Fifteen paragraphs could not be read as measurements, so a correction of form is in order: the document begins with its title below.

Antibody mutations against a response regulator receiver protein

The target is a response regulator receiver protein from Desulfonatronovibrionaceae: MARVLIVEDSVFQRTILKRIVQQSGHEAVEAASGREGLRKIDELQPDLILLDLLMPDINGFQVLQVLESKHVKTPVVVVTADVQETTRQKCQEHGVVELVNKPVNDEKMFEVLNNHLGSR

The starting antibody Fv, with each chain numbered sequentially: VH: EVQLVQSGAEVKKPGASVKVSCKASGYTTTDYPYHWVRQAPGQGLEWIGGIVPENGDTYYRRKFQGRVTMTADTSTSTVYMELSSLRSEDTAVYYCARVLTEGPYLGDPIAYWGQGTLVTVSS VL: DVQVTQSPSSLSASVGDRVTITCRSSQSIPSSSLLKHLSWYLHKPGKAPQLLIYDAILRQSGVPDRFSGSGSGTDFTLTISSLQPEDFATYYCLQQQPGSSTFGQGTKVEIK

The predicted pose of the binder on its target:
């Protein structure tokens, strides 16, 4: 059982991701903002982070900027509606391990969680 | 648009009290903590304290403990700072300020500032 | 109490110069948090302070990209990559802790 932090400001999207994480046999921890997400990374040291990019202050790119500056090794999976190529490049530059487009597909997310938690 | 509007300049005698108001608009007052900061003539910025309106918690710099009271009135979207036992060295511009992000954390970045209120203490 | 010291106290520079201001804690504050709680402000006479940088490295919305922040532990830096006429001001760092906040003494930047 691993601890997965979900950083997403939409209650609807967090509920979907929480259910998927729990159905995968993992503990789901929620953060409704980027700043709450950073605080919970410090407090709980999750095994994986599911991160939305499009959030008001602090946004997902700013979360990535902080994580990189501190050399945080926790894998980050970006889950976002932003499909621009520049977004993909920026995520890759920040060491994001996978980018998943919204809307979230259950089977896709099960695969993503298994890939980044199952082979520690 | 975040806007913080402070009450007008005041002239006080030593030993008196002053109460400065800070009216918030464009958001719900209880969603954010507030700080009070002053600048005396020729001096730098000095933190006085802060308030978390959601639960009423207050935090004061030790120097001001016992002389300062911070309150919030959510019905009028207004936060207050009252400083008692005024001395000439309390002459300063007093600023209210709101933190950047929603939540109960006074330690979040201070982002939005009122215009300042000059308080002059003279005998 | 944690004391916060800025260096230099003042400086003169020309338009286009790179300017660096440092902020140091009087005690080593363990940098165990992702949130550094260190901010930089610009303050001009007759105006309210303006947030430039928060959490040591994050630029506030609307702040030009010539402003950047860096640092960790006890030492933090504000950099202005190419000084502009509107940048002459006094700059303050602010370190926040649970239940308290401490400003540096300020750095006055004057245009030659």
């Amino acid at each position: 059982m691993a601890r997965v932090l979900i950083v997403e400001d939409s209650v609807f999207q967090r509920t979907i991701l929480k259910r998927i994480v729990q159905q995968s046999g993992h503990e789901a921890v929620e953060a409704a903002s980027g700043r709450e997400g950073l605080r919970k990374i410090d407090e709980l040291q999750p095994d994986l982070i599911l991160l939305d990019l499009l959030m008001p202050d602090i946004n997902g790119f700013q979360v990535l900027q902080v994580l990189e500056s501190k050399h945080v090794k926790t894998p980050v999976v970006v889950v976002t509606a932003d499909v621009q190529e520049t977004t993909r490049q920026k995520c890759q530059e920040h060491g994001v391990v996978e980018l998943v487009n919204k809307p979230v597909n259950d089977e896709k997310m099960f695969e993503v969680l298994n890939n980044h938690l199952g082979s520690r | 648009e975040v806007q913080l509007v402070q009450s007008g300049a005041e002239v006080k005698k030593p030993g008196a009290s002053v109460k400065v108001s800070c009216k918030a608009s464009g958001y719900t007052t209880t969603d954010y903590p507030y700080h009070w900061v002053r600048q005396a003539p020729g001096q730098g910025l000095e933190w006085i304290g802060g308030i978390v309106p959601e639960n009423g918690d207050t935090y004061y710099r030790r120097k001001f403990q016992g002389r300062v009271t911070m309150t919030a009135d959510t019905s009028t979207s207004t936060v207050y700072m009252e400083l008692s036992s005024l001395r000439s060295e309390d002459t300063a511009v007093y600023y209210c300020a709101r933190v950047l992000t929603e939540g109960p954390y006074l330690g979040d970045p201070i982002a939005y500032w009122g215009q300042g209120t000059l308080v002059t203490v003279s005998s | 109490d944690v004391q916060v010291t800025q260096s230099p106290s003042s400086l003169s520079a020309s338009v286009g110069d790179r300017v660096t201001i440092t902020c140091r804690s009087s005690q080593s504050i363990p940098s165990s948090s992702l949130l550094k709680h260190l901010s930089w402000y610009l303050h001009k006479p007759g105006k309210a302070p303006q947030l430039l940088i928060y959490d040591a490295i994050l630029r506030q919305s609307g702040v030009p990209d010539r402003f950047s922040g860096s640092g960790s532990g006890t030492d933090f830096t504000l950099t202005i990559s190419s000084l502009q006429p509107e940048d002459f001001a006094t700059y303050y760092c602010l370190q926040q802790q649970p239940g308290s906040s401490t400003f540096g003494q300020g750095t006055k930047v004057e245009i030659k």

All structures and binding outcomes here are computer predictions rather than measurements.

Is the heavy T101→S/heavy G107→E/light R59→L mutant expected to be a poorer binder than the starting template?

Prediction: No, it is a better binder. In CDR-H3, heavy T101 rests against target R35 and D57, while the smaller serine only grazes them. Heavy E107 brings a negative charge to the edge of target R39. In CDR-L2, light L59 makes a backbone hydrogen bond to target Q62, which the arginine hardly reaches. Adding an acid and removing a base plausibly suits a site that carries R35, R39 and K70, though no single mutation can take the credit. This mutant becomes the template.

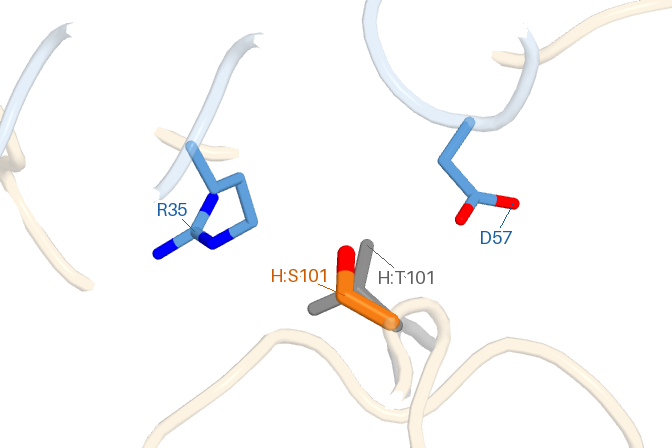
Heavy T101→S beside target R35 and D57, with the old side chain in gray, the new one in orange and target residues in blue. Here and below, any dashes link polar atoms that lie close in one sampled model; a bond that most other predictions lack is treated as absent in the text.

I only have budget for mutants that improve predicted binding. Does heavy P109→Q/light L59→S qualify?

Prediction: It doesn't; binding is flat. Heavy P109 in CDR-H3 leans on target R35, and glutamine trades that packing for a hydrogen bond. Light S59 keeps the backbone bond to target Q62, as one might expect of a contact that needs no particular side chain. Light L58 also picks up target I58, but the template stays as it is.

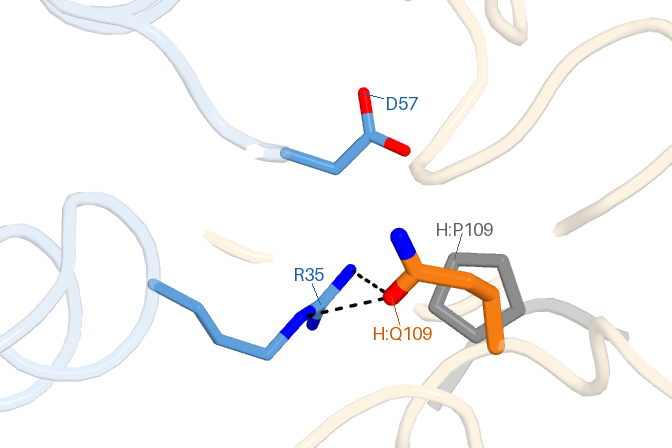
Heavy P109→Q with target R35 and D57.

Is heavy Y105→H/light L35→H an improvement over the template?

Prediction: No, it's a large step backward. In the template, heavy Y105 in CDR-H3 lies against target R39, and light L35 in CDR-L1 sits against target L38 and neighboring arginine side chains. The mutant cannot be placed reliably on the target, so there are no new contacts to read. Polar histidine may be a poor substitute for one or both packing surfaces. Neither mutation is kept.

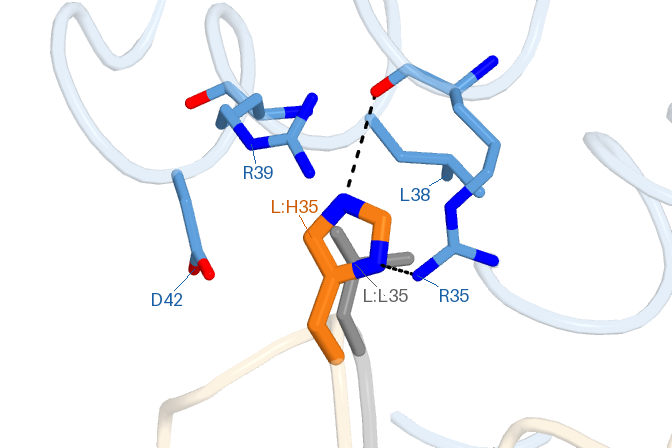
Light L35→H with target R35, L38, R39 and D42.

Is heavy L100→F/heavy D108→E an upgrade?

Prediction: No, a downgrade. Both positions are in CDR-H3. Heavy L100 only brushes target D57, whereas phenylalanine presses against D57 and R35. Heavy E108 retains the aspartate's salt bridges to target R35 and R39. Elsewhere, light Y54 loses its packing against target I58. The larger side chains may nudge the interface out of register, but the contacts do not clearly explain the loss. The template is unchanged.

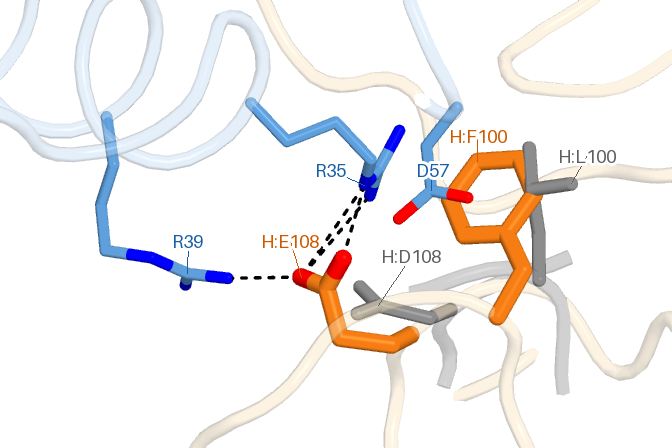
Heavy L100→F and heavy D108→E near target R35, R39 and D57.

Is light L34→Y/light D55→E modelled as worse at binding the target than the template?

Prediction: No, it is better. Light L34 in CDR-L1 nestles among target L38, I41, D42, V66, L67 and K70, a largely hydrophobic patch with charged edges. Tyrosine covers the same patch and reaches V72, though a backbone hydrogen bond to D42 goes. In CDR-L2, light E55 keeps the salt bridge to target R35 with a longer reach. Heavy S101 also gains a hydrogen bond to R35, and light L58 meets target I58. Either mutation could be responsible, and both enter the template.

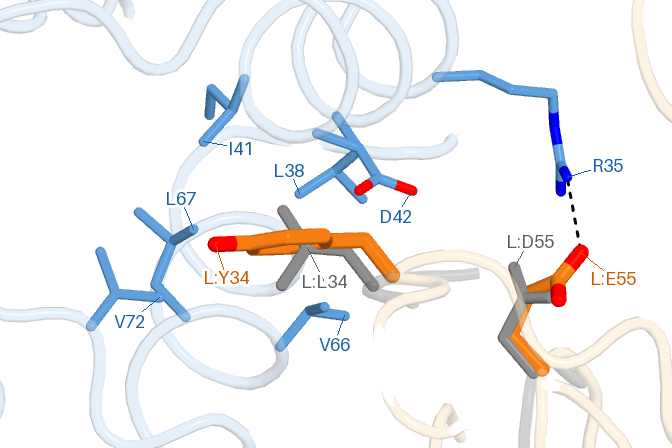
Light L34→Y and light D55→E with target R35, L38, I41, D42, V66, L67 and V72.

What is the verdict on heavy L100→D/light Y34→N: a help, a hindrance, or neither?

Prediction: A major hindrance. Heavy D100 swaps packing against target D57 for a salt bridge to R35. Light N34, however, touches only target D42 and leaves the hydrophobic patch uncovered. Light I57 loses its backbone bond to target Q65, and light L58 slips off the same residue. The lost nonpolar cover is a likely cause, although an acid placed near target D57 may also cost something. The template stands.

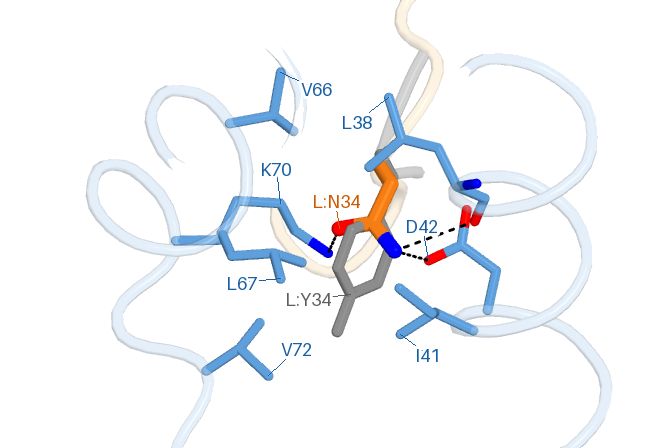
Light Y34→N with target L38, I41, D42, V66, L67, K70 and V72.

Is light L35→D/light Y54→H expected to be a poorer binder than the template?

Prediction: Yes, a far poorer binder. Light L35 lies against target L38 and R39, while aspartate merely skims R39 and forms no salt bridge. At framework position light 54, histidine still contacts target I58 but lacks the tyrosine's hydrogen bond to Q62. Light Y34 also comes away from target V66 and L67. Both mutants that replace light L35 with a polar residue fare badly, suggesting a need for hydrophobic bulk there, though each carries a second mutation. This pair is dropped.

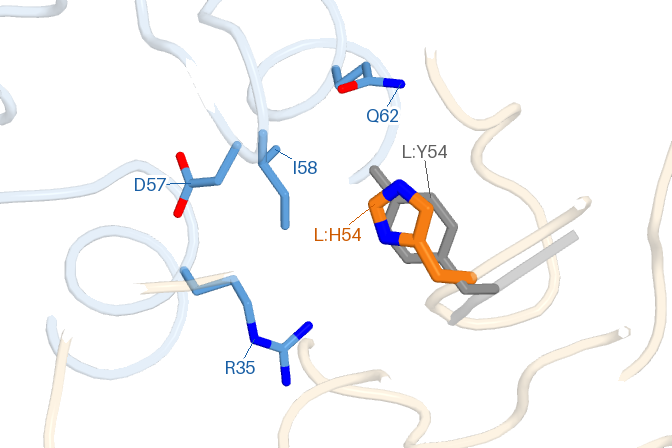
Light Y54→H with target R35, D57, I58 and Q62.

If only better predicted binding earns a place, does light Y34→L/light K36→D qualify?

Prediction: It qualifies; binding goes up. Light K36 in CDR-L1 holds a positive charge close to target K70, and aspartate turns that repulsion into a salt bridge. Leucine at light 34 keeps target L38, I41, D42 and K70 but gives up V66, L67 and V72. Light E55 now also packs against target R35. The charge reversal is the likelier source of the gain, although it is not tested alone. Both mutations go into the template.

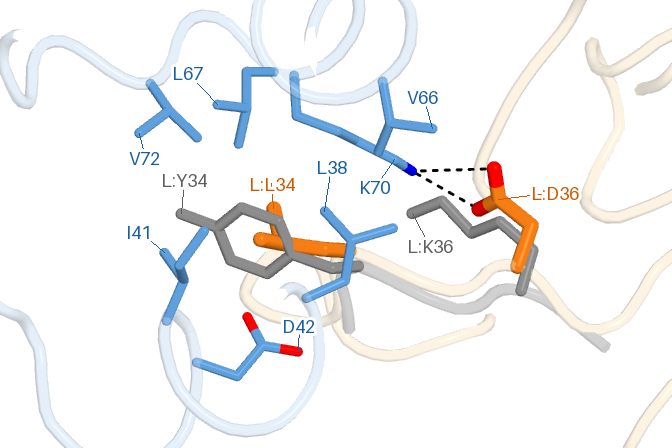
Light Y34→L and light K36→D with target L38, I41, D42, V66, L67, K70 and V72.

Does light L34→I/light D36→T improve on the template?

Prediction: No, it's a step backward. Isoleucine at light 34 keeps target L38, I41 and D42 but loses K70. Threonine at light 36 offers K70 a neutral hydrogen bond in place of the salt bridge. Both mutations loosen the hold on the same target lysine, which may account for the decline. Neither is carried forward.

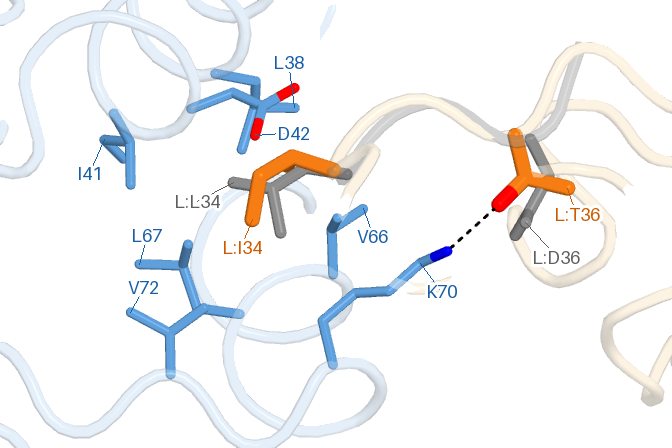
Light L34→I and light D36→T among target L38, I41, D42, K70 and their neighbors.

Is heavy T29→I/heavy E107→D/light E55→D an upgrade?

Prediction: No, a downgrade. Heavy 29 in CDR-H1 has no lasting contact with the target in either form, and heavy D107 gains a salt bridge to target R39. The shorter light D55 still pairs with target R35 but no longer lies along it. Heavy S101 loses its hydrogen bond to that arginine, even as light L35 moves against it. A poorer fit around R35 may outweigh the new salt bridge. The template stays.

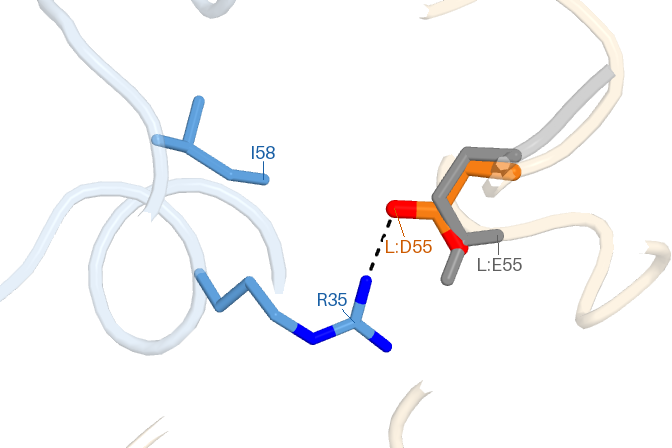
Light E55→D beside target R35 and I58.

Is heavy L100→H/light S33→N computed to bind worse than the template?

Prediction: No, it is equivalent. Heavy H100 settles against target D57, which the leucine only brushes. In CDR-L1, light S33 makes glancing contact with target D42 and K70, while asparagine packs against D42 and hydrogen-bonds to it. These polar contacts may only repay the cost of displacing water. The template is retained.

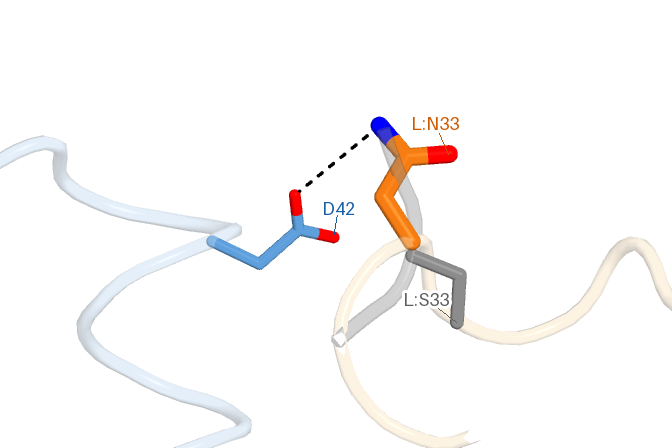
Light S33→N beside target D42.

Would light L59→R/light S100→T be a help, a hindrance, or neither?

Prediction: Neither, really. Light R59 keeps the backbone hydrogen bond to target Q62, and light 100 in CDR-L3 makes no persistent contact as serine or threonine. Leucine, serine and arginine all support the bond at light 59, so that side chain appears to matter little. The template does not change.

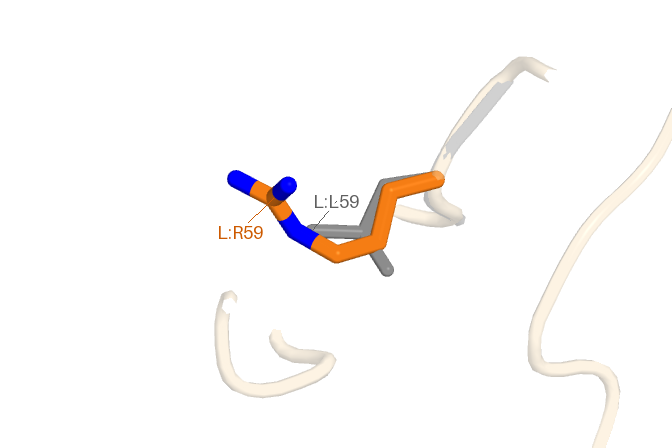
Light L59→R, with no target residue near enough to be drawn.

Is heavy S101→W/heavy Y105→D expected to be a poorer binder than the template?

Prediction: No, an equivalent binder. Heavy S101 hydrogen-bonds to target R35 and D57, whereas tryptophan spreads over R35, D57 and I58 and bonds to the D57 backbone. Heavy D105 gives up the tyrosine's packing against target R39. Heavy E102, light S33 and light L35 gain contacts, but heavy D108 loses its salt bridge to R39, and both it and heavy P109 stop packing against R35. Gains and losses seem to cancel, and the template stands.

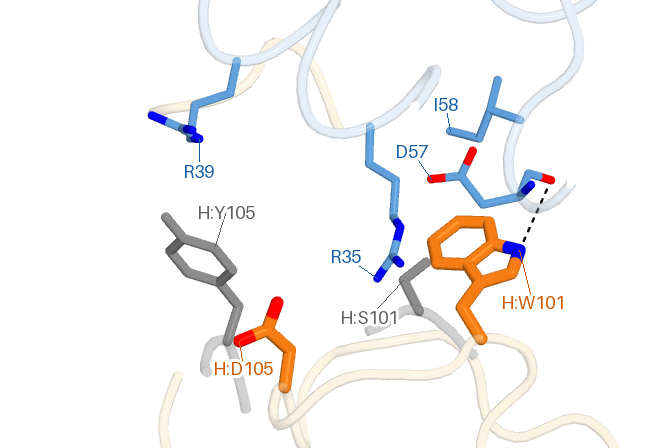
Heavy S101→W and heavy Y105→D with target R35, R39, D57 and I58.

Is heavy V99→G/heavy L106→D/light E55→D an improvement over the template?

Prediction: No, it's a step backward. Neither heavy position holds a steady contact with the target before or after, though the mutations could alter the shape of CDR-H3. Light D55 again keeps its salt bridge but loses the packing against target R35, and heavy S101 again loses its bond to R35. The repeated pattern points to the value of glutamate's extra length, without isolating it. These mutations are set aside.

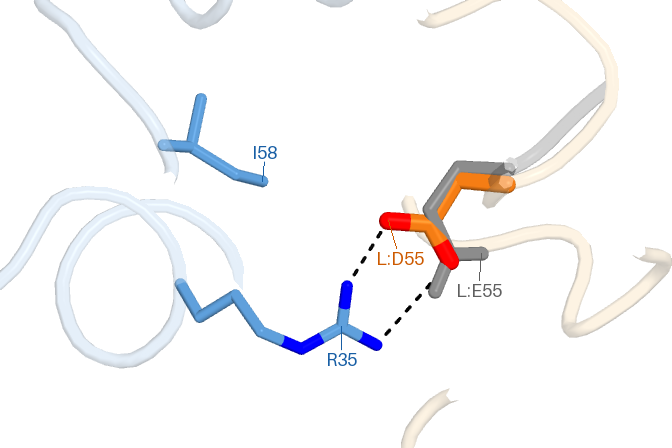
Light E55→D with target R35 and I58.

Is light D36→Q/light E55→W/light L58→S an upgrade?

Prediction: No, a steep downgrade. Light Q36 loses the salt bridge to target K70. Light W55 covers target R35, L38, I58 and V66 but cannot balance the arginine's charge. In CDR-L2, light L58 lies across target I58, Q62, Q65 and V66, a surface that serine scarcely reaches. The heavy chain gains contacts around target D57 and I58, but the heavy S101 hydrogen bonds and the salt bridge from heavy D108 to target R39 disappear. The added bulk apparently cannot replace so much charge pairing and packing, and the template is kept.

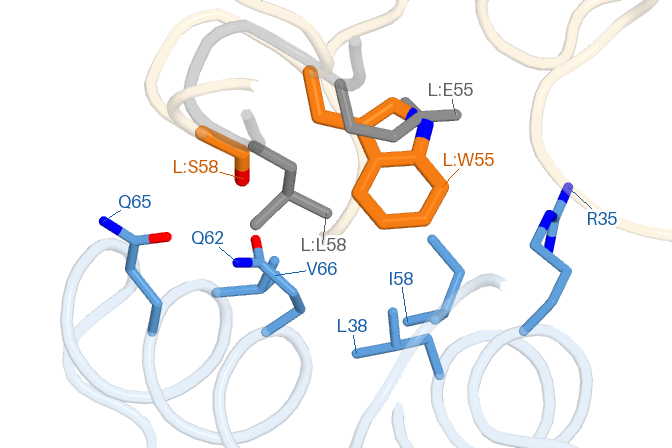
Light E55→W and light L58→S with target R35, L38, I58, Q62, Q65 and V66.

The best design is the template left by the light Y34→L/light K36→D mutant: VH: EVQLVQSGAEVKKPGASVKVSCKASGYTTTDYPYHWVRQAPGQGLEWIGGIVPENGDTYYRRKFQGRVTMTADTSTSTVYMELSSLRSEDTAVYYCARVLSEGPYLEDPIAYWGQGTLVTVSS VL: DVQVTQSPSSLSASVGDRVTITCRSSQSIPSSSLLDHLSWYLHKPGKAPQLLIYEAILLQSGVPDRFSGSGSGTDFTLTISSLQPEDFATYYCLQQQPGSSTFGQGTKVEIK

It differs from the start by heavy T101→S/heavy G107→E/light K36→D/light D55→E/light R59→L. It is predicted to bind far better than the start, and its interface is modelled with confidence.

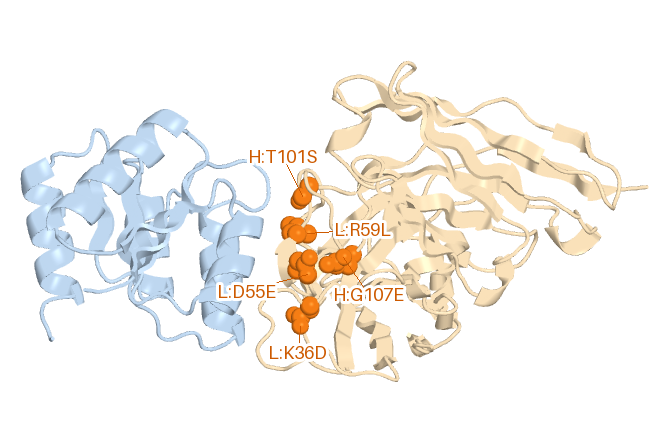
The whole final complex, with the target in pale blue, the binder in pale orange and the side chains that differ from the start as orange spheres.

The predictions favor a binder that meets this target's positive charges with well-placed acids: aspartate at light 36 for target K70, glutamate at light 55 for R35, and aspartate at heavy 108 for R35 and R39. Heavy S101 adds hydrogen bonds to target R35 and D57, while heavy Y105 and P109 rest against the arginines.

They also favor nonpolar cover. Leucine or tyrosine at light 34 and leucine at light 35 serve the patch around target L38, and light Y54, I57 and L58 cover target I58, Q62, Q65 and V66. Light 59 works through its backbone and tolerates varied side chains. Since the mutations come in groups, the warnings are inferences: avoid small polar residues at light 34, 35 and 58, lysine facing target K70, and shortening or removing the acid at light 55. Extra contacts alone do not reliably improve predicted binding.